Side-chain changes in a minibinder against a bacterial thioredoxin domain protein

The target was a bacterial thioredoxin domain-containing protein, possibly just one domain of the full chain. The site lay around its thioredoxin-type Trp-Cys-Pro-Gly-Cys motif and took in the adjoining helix and nearby loops. The binder was a helical miniprotein of 90 residues. Every structure and outcome here was computed, and no binding was measured.

Target sequence: MKNDIKYGIDGFKAHEFGVNQWIDEEGKITSPIKLSDFEGKFKVIYCFQSWCPGCHSRGFPALQEMSKALKSNKNVTFLAVQTVFEGHDENTYDKITEIQRKYEIEIPFGHDPGDEGSGNISKIMRHYRTGGTPWFIFIDQRNNVVFNDFHLNVEKAIAFLKTIH

Starting binder: MLTEEEKEEFEKIRRHAFRYAFSLLNGTQSFEEFLEDFEKYLRENHPHLSDEDIEYLLKFVTGAYEFLKNNPGDEETLEEKYEEFLRKYQ

Folding the sequences together gives this model.
Amino acid sequence: MKNDIKYGIDGFKAHEFGVNQWIDEEGKITSPIKLSDFEGKFKVIYCFQSWCPGCHSRGFPALQEMSKALKSNKNVTFLAVQTVFEGHDENTYDKITEIQRKYEIEIPFGHDPGDEGSGNISKIMRHYRTGGTPWFIFIDQRNNVVFNDFHLNVEKAIAFLKTIH
Amino acid sequence: MLTEEEKEEFEKIRRHAFRYAFSLLNGTQSFEEFLEDFEKYLRENHPHLSDEDIEYLLKFVTGAYEFLKNNPGDEETLEEKYEEFLRKYQ
């Protein structure tokens, strides 16, 4: 029987990321970044895989536009995470540095290949029930997931994010 | 005339397209939307590809998607499915 899992649910409390491999906004290896590092801030998580065509053609341009538009707003934080669920031999940790440089996006990037406990599927994908990539998750200031979807209207997202103080 | 590097890049694109077609069977993205994303990706990230190359790759991934719908596999057998598909669409 085919899997009957629903994707893109919202209205639940955000989970810690469980992602151990990160580079900072300058491309330097850094200690694991946690959800708790951003208490009181609005969080935008972009989920990608380096081999994913839509991530390059649609997702990263959207992230560039949003992160630039909100650069002066210290109450909104952006993270990009390689949420690997397939092609582990291609969607490797070293690719996140290459991609950060390629798109000139000065935010932290994580690499989430999962582990044995998650069936070698991204922990973010498991815990947030994302449906693939490119994917966006919005987490409000009280750590409620309020957007969790493949499709993002970038113009409306920027307008909304600019209301966050 | 294609260099060895260019031939390897083209084969990598085909292989990735086939593997991605497999993932589309269970994803939230429609195949038609993926084709738009894929064409844009090819033009922006592989600008040396001719219009004929791009048309070939779009048809290839379409054929791969249909093949995999009719010949489902799993990640462990996907390489064998790829080789089988290539023999039919040479």
């Amino acid at each position: 029987m085919k899997n009957d899992i629903k994707y893109g649910i919202d209205g639940f409390k955000a989970h810690e990321f469980g992602v151990n491999q990160w580079i900072d906004e300058e491309g330097k290896i850094t200690s694991p970044i946690k959800l708790s590092d951003f208490e009181g801030k609005f969080k935008v998580i972009y989920c990608f895989q380096s081999w994913c065509p839509g991530c390059h053609s649609r997702g990263f341009p959207a992230l560039q536009e949003m992160s630039k538009a909100l650069k002066s707003n210290k109450n909104v934080t952006f993270l990009a995470v390689q949420t690997v669920f397939e092609g582990h031999d291609e969607n490797t940790y070293d690719k996140i540095t290459e991609i950060q440089r390629k798109y000139e996006i000065e935010i932290p990037f994580g690499h989430d290949p999962g582990d044995e406990g998650s069936g070698n599927i991204s922990k973010i994908m498991r815990h947030y029930r994302t449906g693939g990539t490119p994917w966006f998750i919005f987490i409000d200031q009280r750590n409620n997931v309020v957007f969790n979807d493949f499709h993002l209207n970038v113009e409306k997202a920027i307008a909304f994010l600019k209301t966050i103080h | 005339m294609l260099t060895e590097e260019e031939k390897e890049e083209f084969e990598k694109i085909r292989r990735h397209a086939f593997r991605y077609a497999f993932s589309l069977l269970n994803g939230t993205q429609s195949f038609e939307e993926f084709l738009e994303d894929f064409e844009k990706y090819l033009r922006e990230n592989h600008p040396h590809l001719s219009d004929e190359d791009i048309e070939y790759l779009l048809k290839f991934v379409t054929g791969a998607y249909e093949f995999l719908k009719n010949n489902p596999g799993d990640e462990e057998t996907l390489e064998e499915k790829y080789e089988e598909f290539l023999r039919k669409y040479q």

In the starting model, the binder's first two helices met around target Pro53. Helix 1 faced the target's Trp51 and an acidic loop carrying Glu86, Asp89 and Glu90. Helix 2 ran along target Gly54, His56, Ser57 and Arg58, and the binder loop between the helices reached target Tyr7 and Phe150. Each trial made a substitution in the best design so far and was compared with that design.

1. Glu75Trp changed a residue in binder helix 4 that only grazed target Phe85. The variant ranked far worse and was dropped. It could not be placed on the target with confidence, so there were no reliable new contacts to examine. The bulky indole may have been hard to accommodate, but the faint original contact does not explain so large an effect.

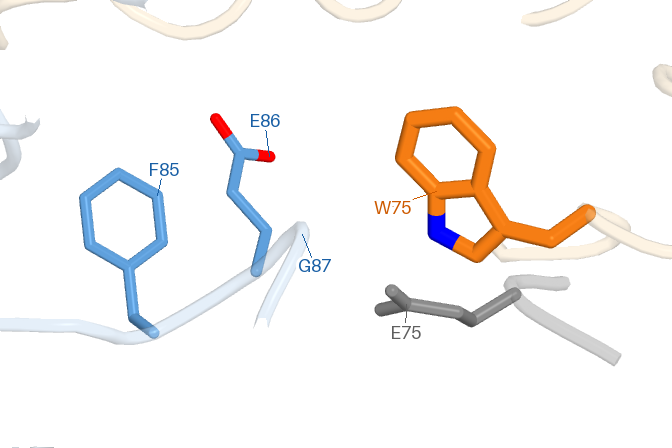
Glu75Trp laid onto the earlier pose near target Phe85, Glu86 and Gly87, with the old side chain gray, the new one orange and target residues blue. Throughout, dashed lines are the polar contacts of just the one model drawn; the description keeps to bonds found in a majority of the models.

2. Tyr20Asp replaced a ring in binder helix 1 that rested against target Cys52 and Pro53. This ranked far worse, and the prediction settled on no dependable binding mode. Aspartate is short and charged, so it probably left this nonpolar patch uncovered while bringing in a carboxylate that would be costly to remove from water. Tyrosine stayed.

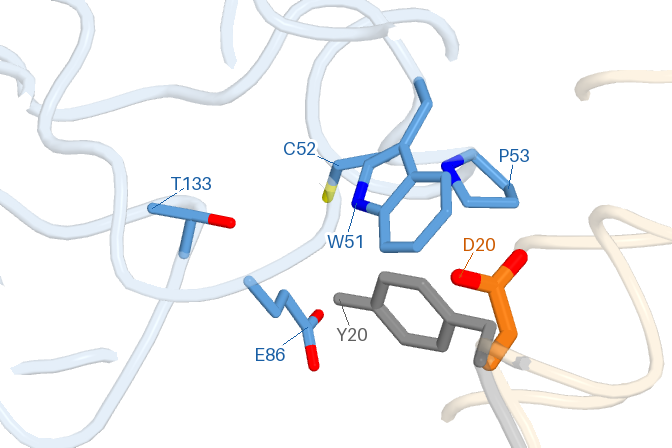
Tyr20Asp laid onto the earlier pose, with target Trp51, Cys52, Pro53, Glu86 and Thr133.

3. Tyr20Val put a small hydrophobic residue in place of the same ring over target Cys52 and Pro53. It ranked worse than the starting design and was not kept. Valine touched target Trp51 and Pro53, and neighboring contacts shifted: binder His16 left target Glu90 and hydrogen-bonded to the Trp51 backbone, while binder Arg19 paired with Glu90. Nonpolar character seemed to preserve the pose where aspartate had not, but valine probably offered too little surface to replace an aromatic ring.

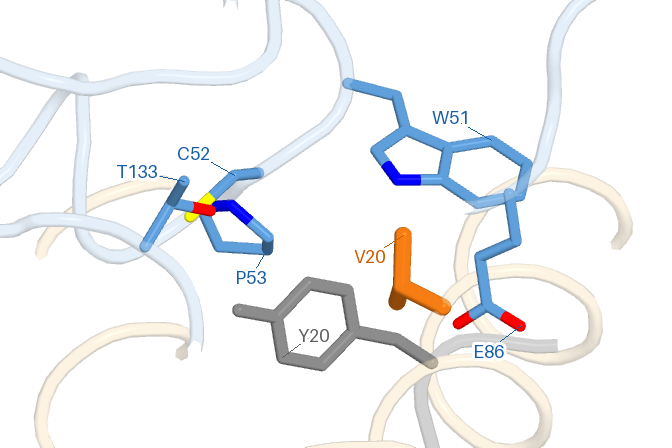
Tyr20Val beside target Trp51, Cys52, Pro53, Glu86 and Thr133.

4. Thr28Pro altered the loop between binder helices 1 and 2, where threonine leaned on target Tyr7. The design ranked better, and proline was carried forward. It kept the contact with Tyr7 and also reached target Phe150. A proline ring sits well against aromatic faces, and it restricts the backbone, so both extra nonpolar contact and a stiffer loop may have contributed.

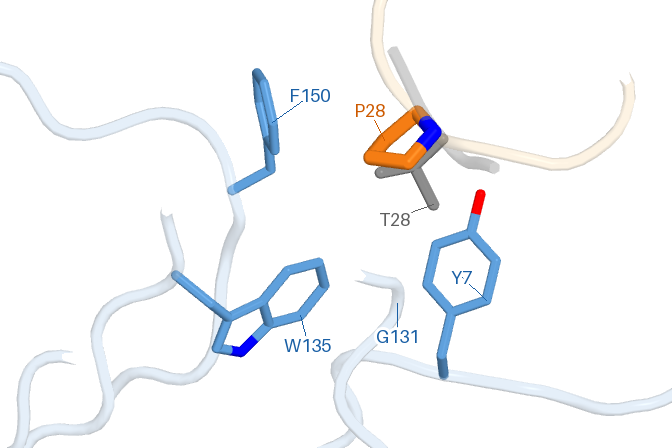
Thr28Pro among target Tyr7, Gly131, Trp135 and Phe150.

5. Glu33His exchanged a glutamate in binder helix 2 that was hydrogen-bonded to target His151. The result ranked worse, so glutamate remained. The new histidine only brushed His151, and a hydrogen bond gained between binder Asp37 and target Ser57 did not compensate. Histidine can form hydrogen bonds, but its ring probably lacked the reach or orientation to make this one. It also gave up a negative charge near target Arg58.

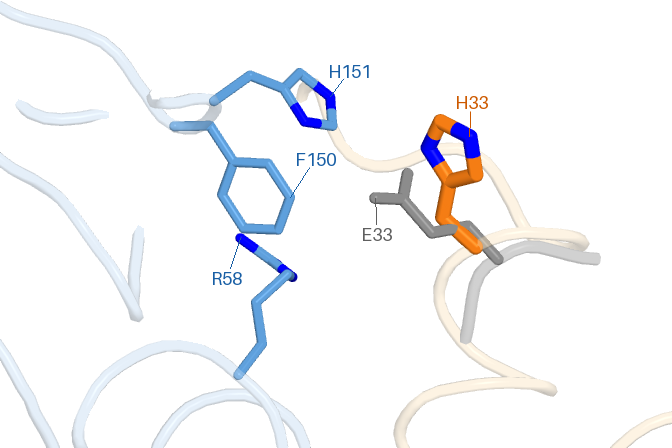
Glu33His with target Arg58, Phe150 and His151.

6. Pro28Asn returned to the binder loop, where proline lay against target Tyr7 and Phe150. Asparagine ranked worse and was discarded. It still met Phe150 but lost Tyr7. Like threonine, it touched only part of the aromatic patch and left the backbone freer, which supports the idea that proline's compact, rigid ring suited this spot.

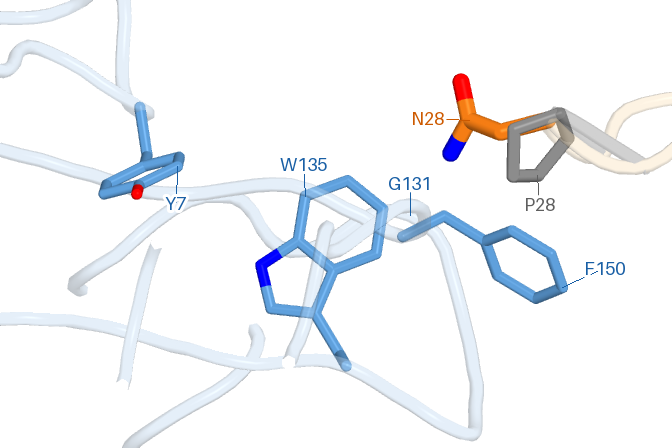
Pro28Asn among target Tyr7, Gly131, Trp135 and Phe150.

7. Asp37Asn swapped an acid in binder helix 2 for its amide. The aspartate had sat against target Gly54, made a backbone hydrogen bond with Ser57 and formed a salt bridge with Arg58. The variant ranked far worse, and Asp37 was retained. Asparagine preserved the Gly54 and Ser57 contacts but lost the salt bridge. Because the two side chains are almost the same shape, this was good evidence that the charge pairing with Arg58 mattered to the predicted binding.

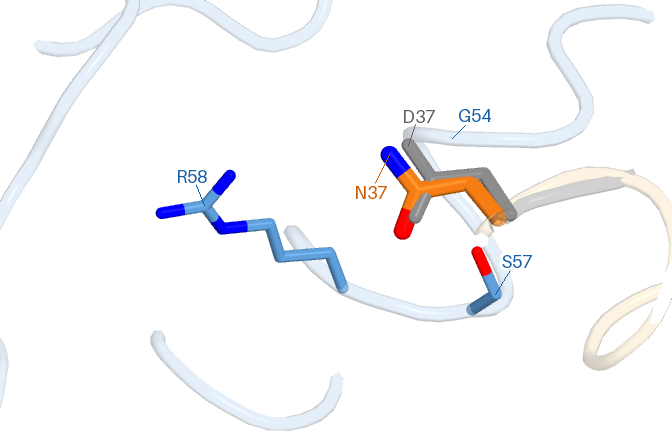
Asp37Asn next to target Gly54, Ser57 and Arg58.

8. Ser23Arg lengthened a residue in binder helix 1 that, in the best design so far, made only marginal contact with target Glu86. This one ranked better and joined Pro28 in the design. Arginine formed a salt bridge with Glu86 and lay along both that residue and target Phe85. Elsewhere, binder Arg19 also paired with Glu86, binder Lys12 settled against target Glu90, and binder Asn45 met target His56. A long, positive side chain probably suited this loop because it could cover the phenylalanine while reaching the acid.

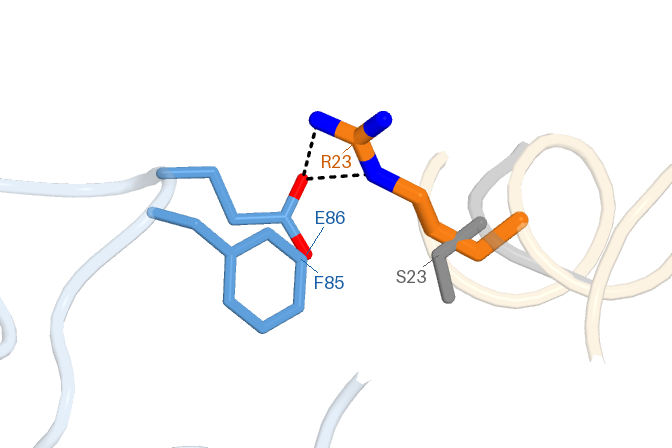
Ser23Arg against target Phe85 and Glu86.

9. Glu33Thr placed a short, branched residue where the binder's glutamate hydrogen-bonded to target His151. It ranked far worse and went no further. Threonine touched target Phe150 instead of His151. Despite small gains elsewhere, binder Arg19 and Tyr20 lost interactions with target Trp51, and binder Asn45 lost target His56. Threonine was probably too short to make the hydrogen bond, and the distant losses suggest that the whole binder sat slightly differently without it.

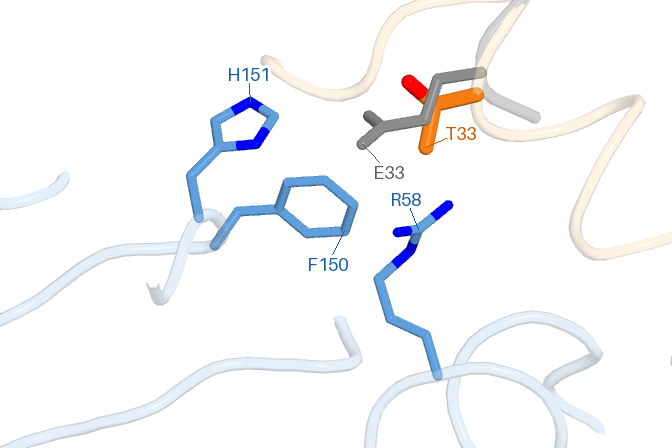
Glu33Thr with target Arg58, Phe150 and His151.

10. Glu75Lys reversed the charge of a binder residue that now lay close to the similarly negative target Glu86. The variant ranked worse, and glutamate stayed. Lysine found no steady partner on the target, while the contacts of binder Lys12 with target Glu90 and binder Asn45 with target His56 disappeared. Removing an apparent repulsion did not help, and the contacts do not say why. Since tryptophan also fared poorly, Glu75 may have had a role within the binder itself, though that is a guess.

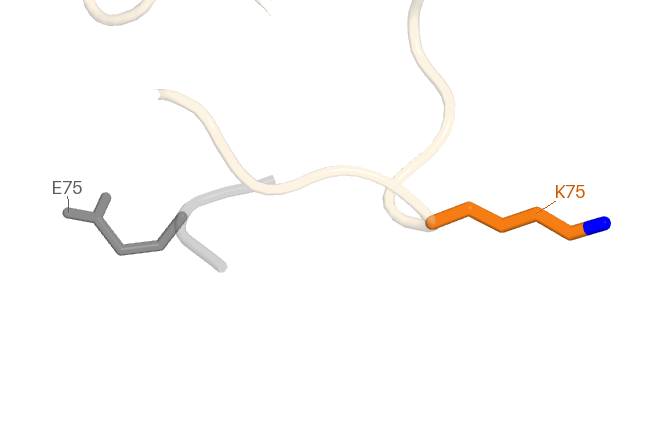
Glu75Lys with the old binder laid onto the new pose and no target residue close enough to draw.

11. Lys40Ile changed a residue in binder helix 2 that lay against target Ser57 and hydrogen-bonded to its backbone. Isoleucine ranked worse and was left out. It still touched Ser57, but its hydrocarbon side chain could not donate a hydrogen bond. Lysine probably fitted better because its chain supplied the contact while its amino group satisfied the target backbone.

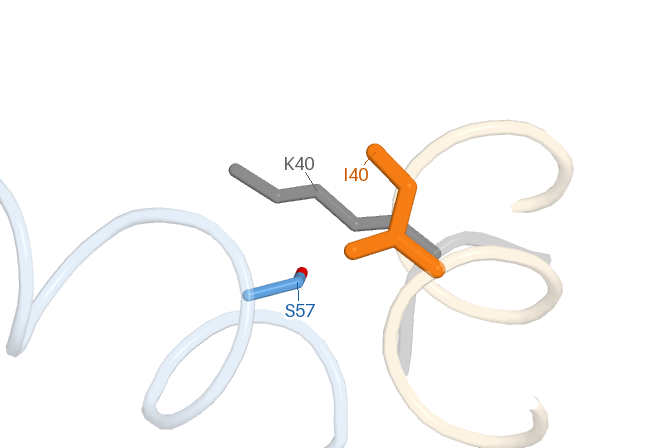
Lys40Ile beside target Ser57.

12. Glu33Ala cut the binder's hydrogen-bond partner for target His151 down to a methyl group. Against the best design so far, it ranked far worse and was rejected. Alanine had no lasting contact with the target. Binder Tyr20 moved its hydrogen bond from the backbone of target Trp51 to that of Thr133, and binder Arg19 and Asn45 lost the same contacts as with threonine. Alanine favors helices, so poor helix formation was an unlikely cause. The losses shared by histidine, threonine and alanine were the negative charge and the bond to His151.

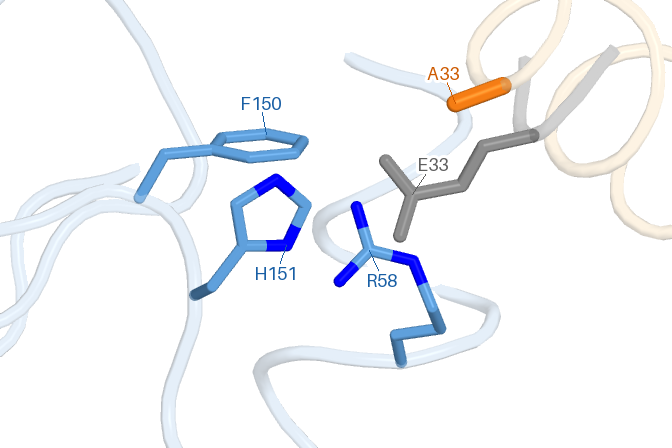
Glu33Ala with target Arg58, Phe150 and His151.

13. Phe38Leu trimmed a hydrophobic residue in binder helix 2 that pressed against target Pro53. The smaller residue ranked worse, so phenylalanine was kept. Leucine still reached Pro53, but binder Arg19 lost target Trp51 and binder Asn45 lost target His56. The flat ring may have fitted the proline more closely or better supported the binder's helices, as simply touching Pro53 was not enough.

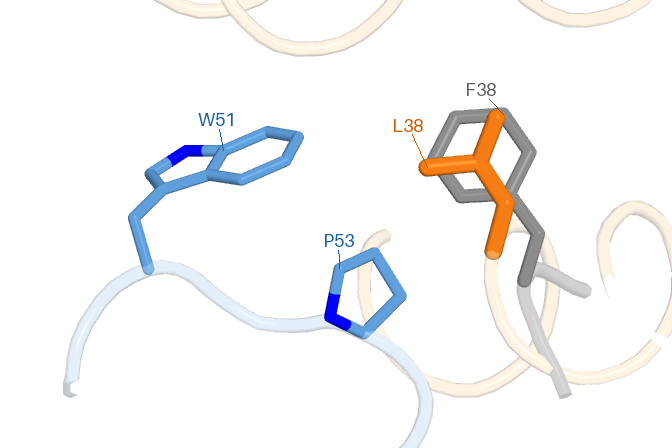
Phe38Leu near target Trp51 and Pro53.

14. Tyr20Trp enlarged the binder ring that, at this stage, rested on target Pro53 and hydrogen-bonded to the backbone of Trp51. It ranked better and was carried forward. Tryptophan gave up that hydrogen bond and lay against both Trp51 and Pro53. Binder Pro28 gained contact with target Trp135, while binder Lys12 lost some contact with target Glu90. Together with aspartate and valine, this suggested that broad nonpolar surface counted for more here than the tyrosine hydroxyl.

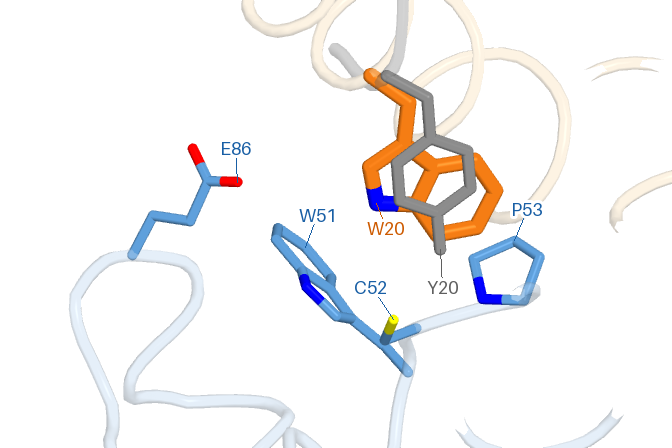
Tyr20Trp beside target Trp51, Cys52, Pro53 and Glu86.

15. Arg19Ile replaced a residue in binder helix 1 that touched target Trp51 and Glu86 and formed a salt bridge with the latter. The two designs ranked about the same, and arginine stayed. Isoleucine kept only the Trp51 contact, and binder Glu75 no longer sat close to target Glu86. The salt bridge may have been dispensable because binder Arg23 already paired with that acid, or its loss may have been offset by reduced repulsion.

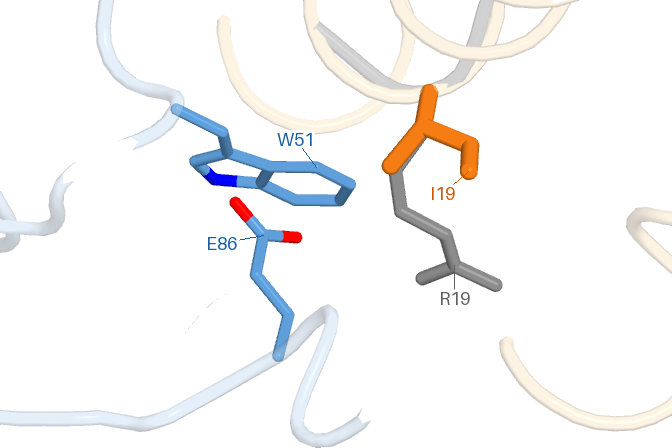
Arg19Ile with target Trp51 and Glu86.

16. Asp74Thr changed a binder loop residue that had no steady contact with the target. The ranking was essentially unchanged, and the substitution was not adopted. Threonine made no steady contact either, consistent with a position outside the interface.

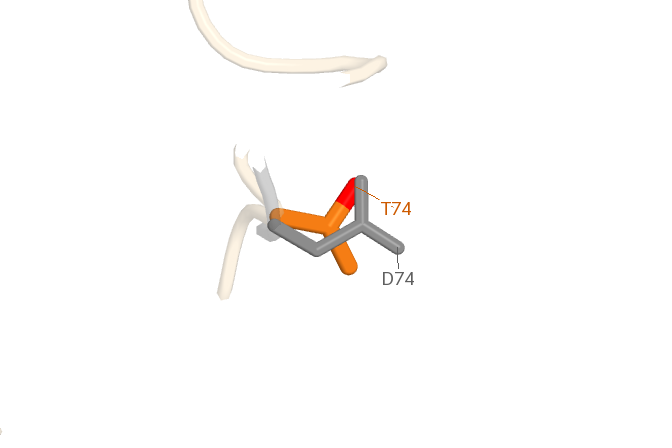
Asp74Thr, with no target residue close enough to draw.

The best design overall was Tyr20Trp+Ser23Arg+Thr28Pro. It ranked far better than the starting binder, and its interface was predicted with confidence.

Final binder: MLTEEEKEEFEKIRRHAFRWAFRLLNGPQSFEEFLEDFEKYLRENHPHLSDEDIEYLLKFVTGAYEFLKNNPGDEETLEEKYEEFLRKYQ

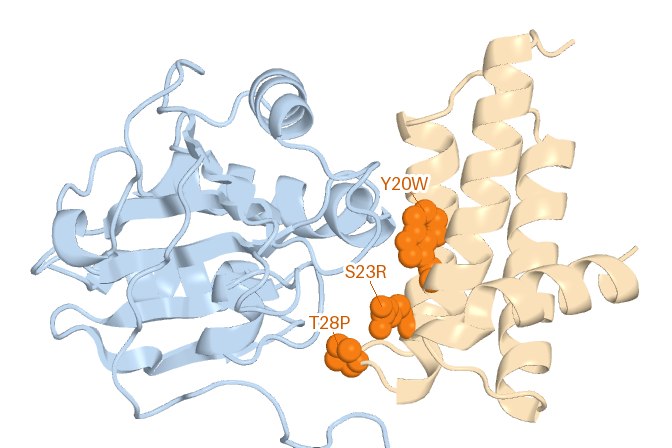
The final complex, with the target pale blue, the binder pale orange and the side chains that differ from the start shown as orange spheres.

Against this target, the predictions favored aromatic cover for Trp51 and Pro53, with tryptophan at binder position 20 and phenylalanine at 38. Binder Phe34 and Tyr41 also lined Pro53 but were never varied. Proline was preferred at binder position 28, against target Tyr7, Trp135 and Phe150. Around these contacts, the models favored arginine at binder 23 for target Phe85 and Glu86, lysine at 40 for the Ser57 backbone, and acids at 33 and 37. In the final model both acids paired with target Arg58, and Glu33 also held His151. Binder positions 19 and 74 tolerated the substitutions tried. The predictions argued against shrinking the rings at binder 20 or 38, putting an acid at 20, neutralizing 33 or 37, giving up the hydrogen bond at 40, or replacing Glu75 merely because it looked peripheral or repulsive.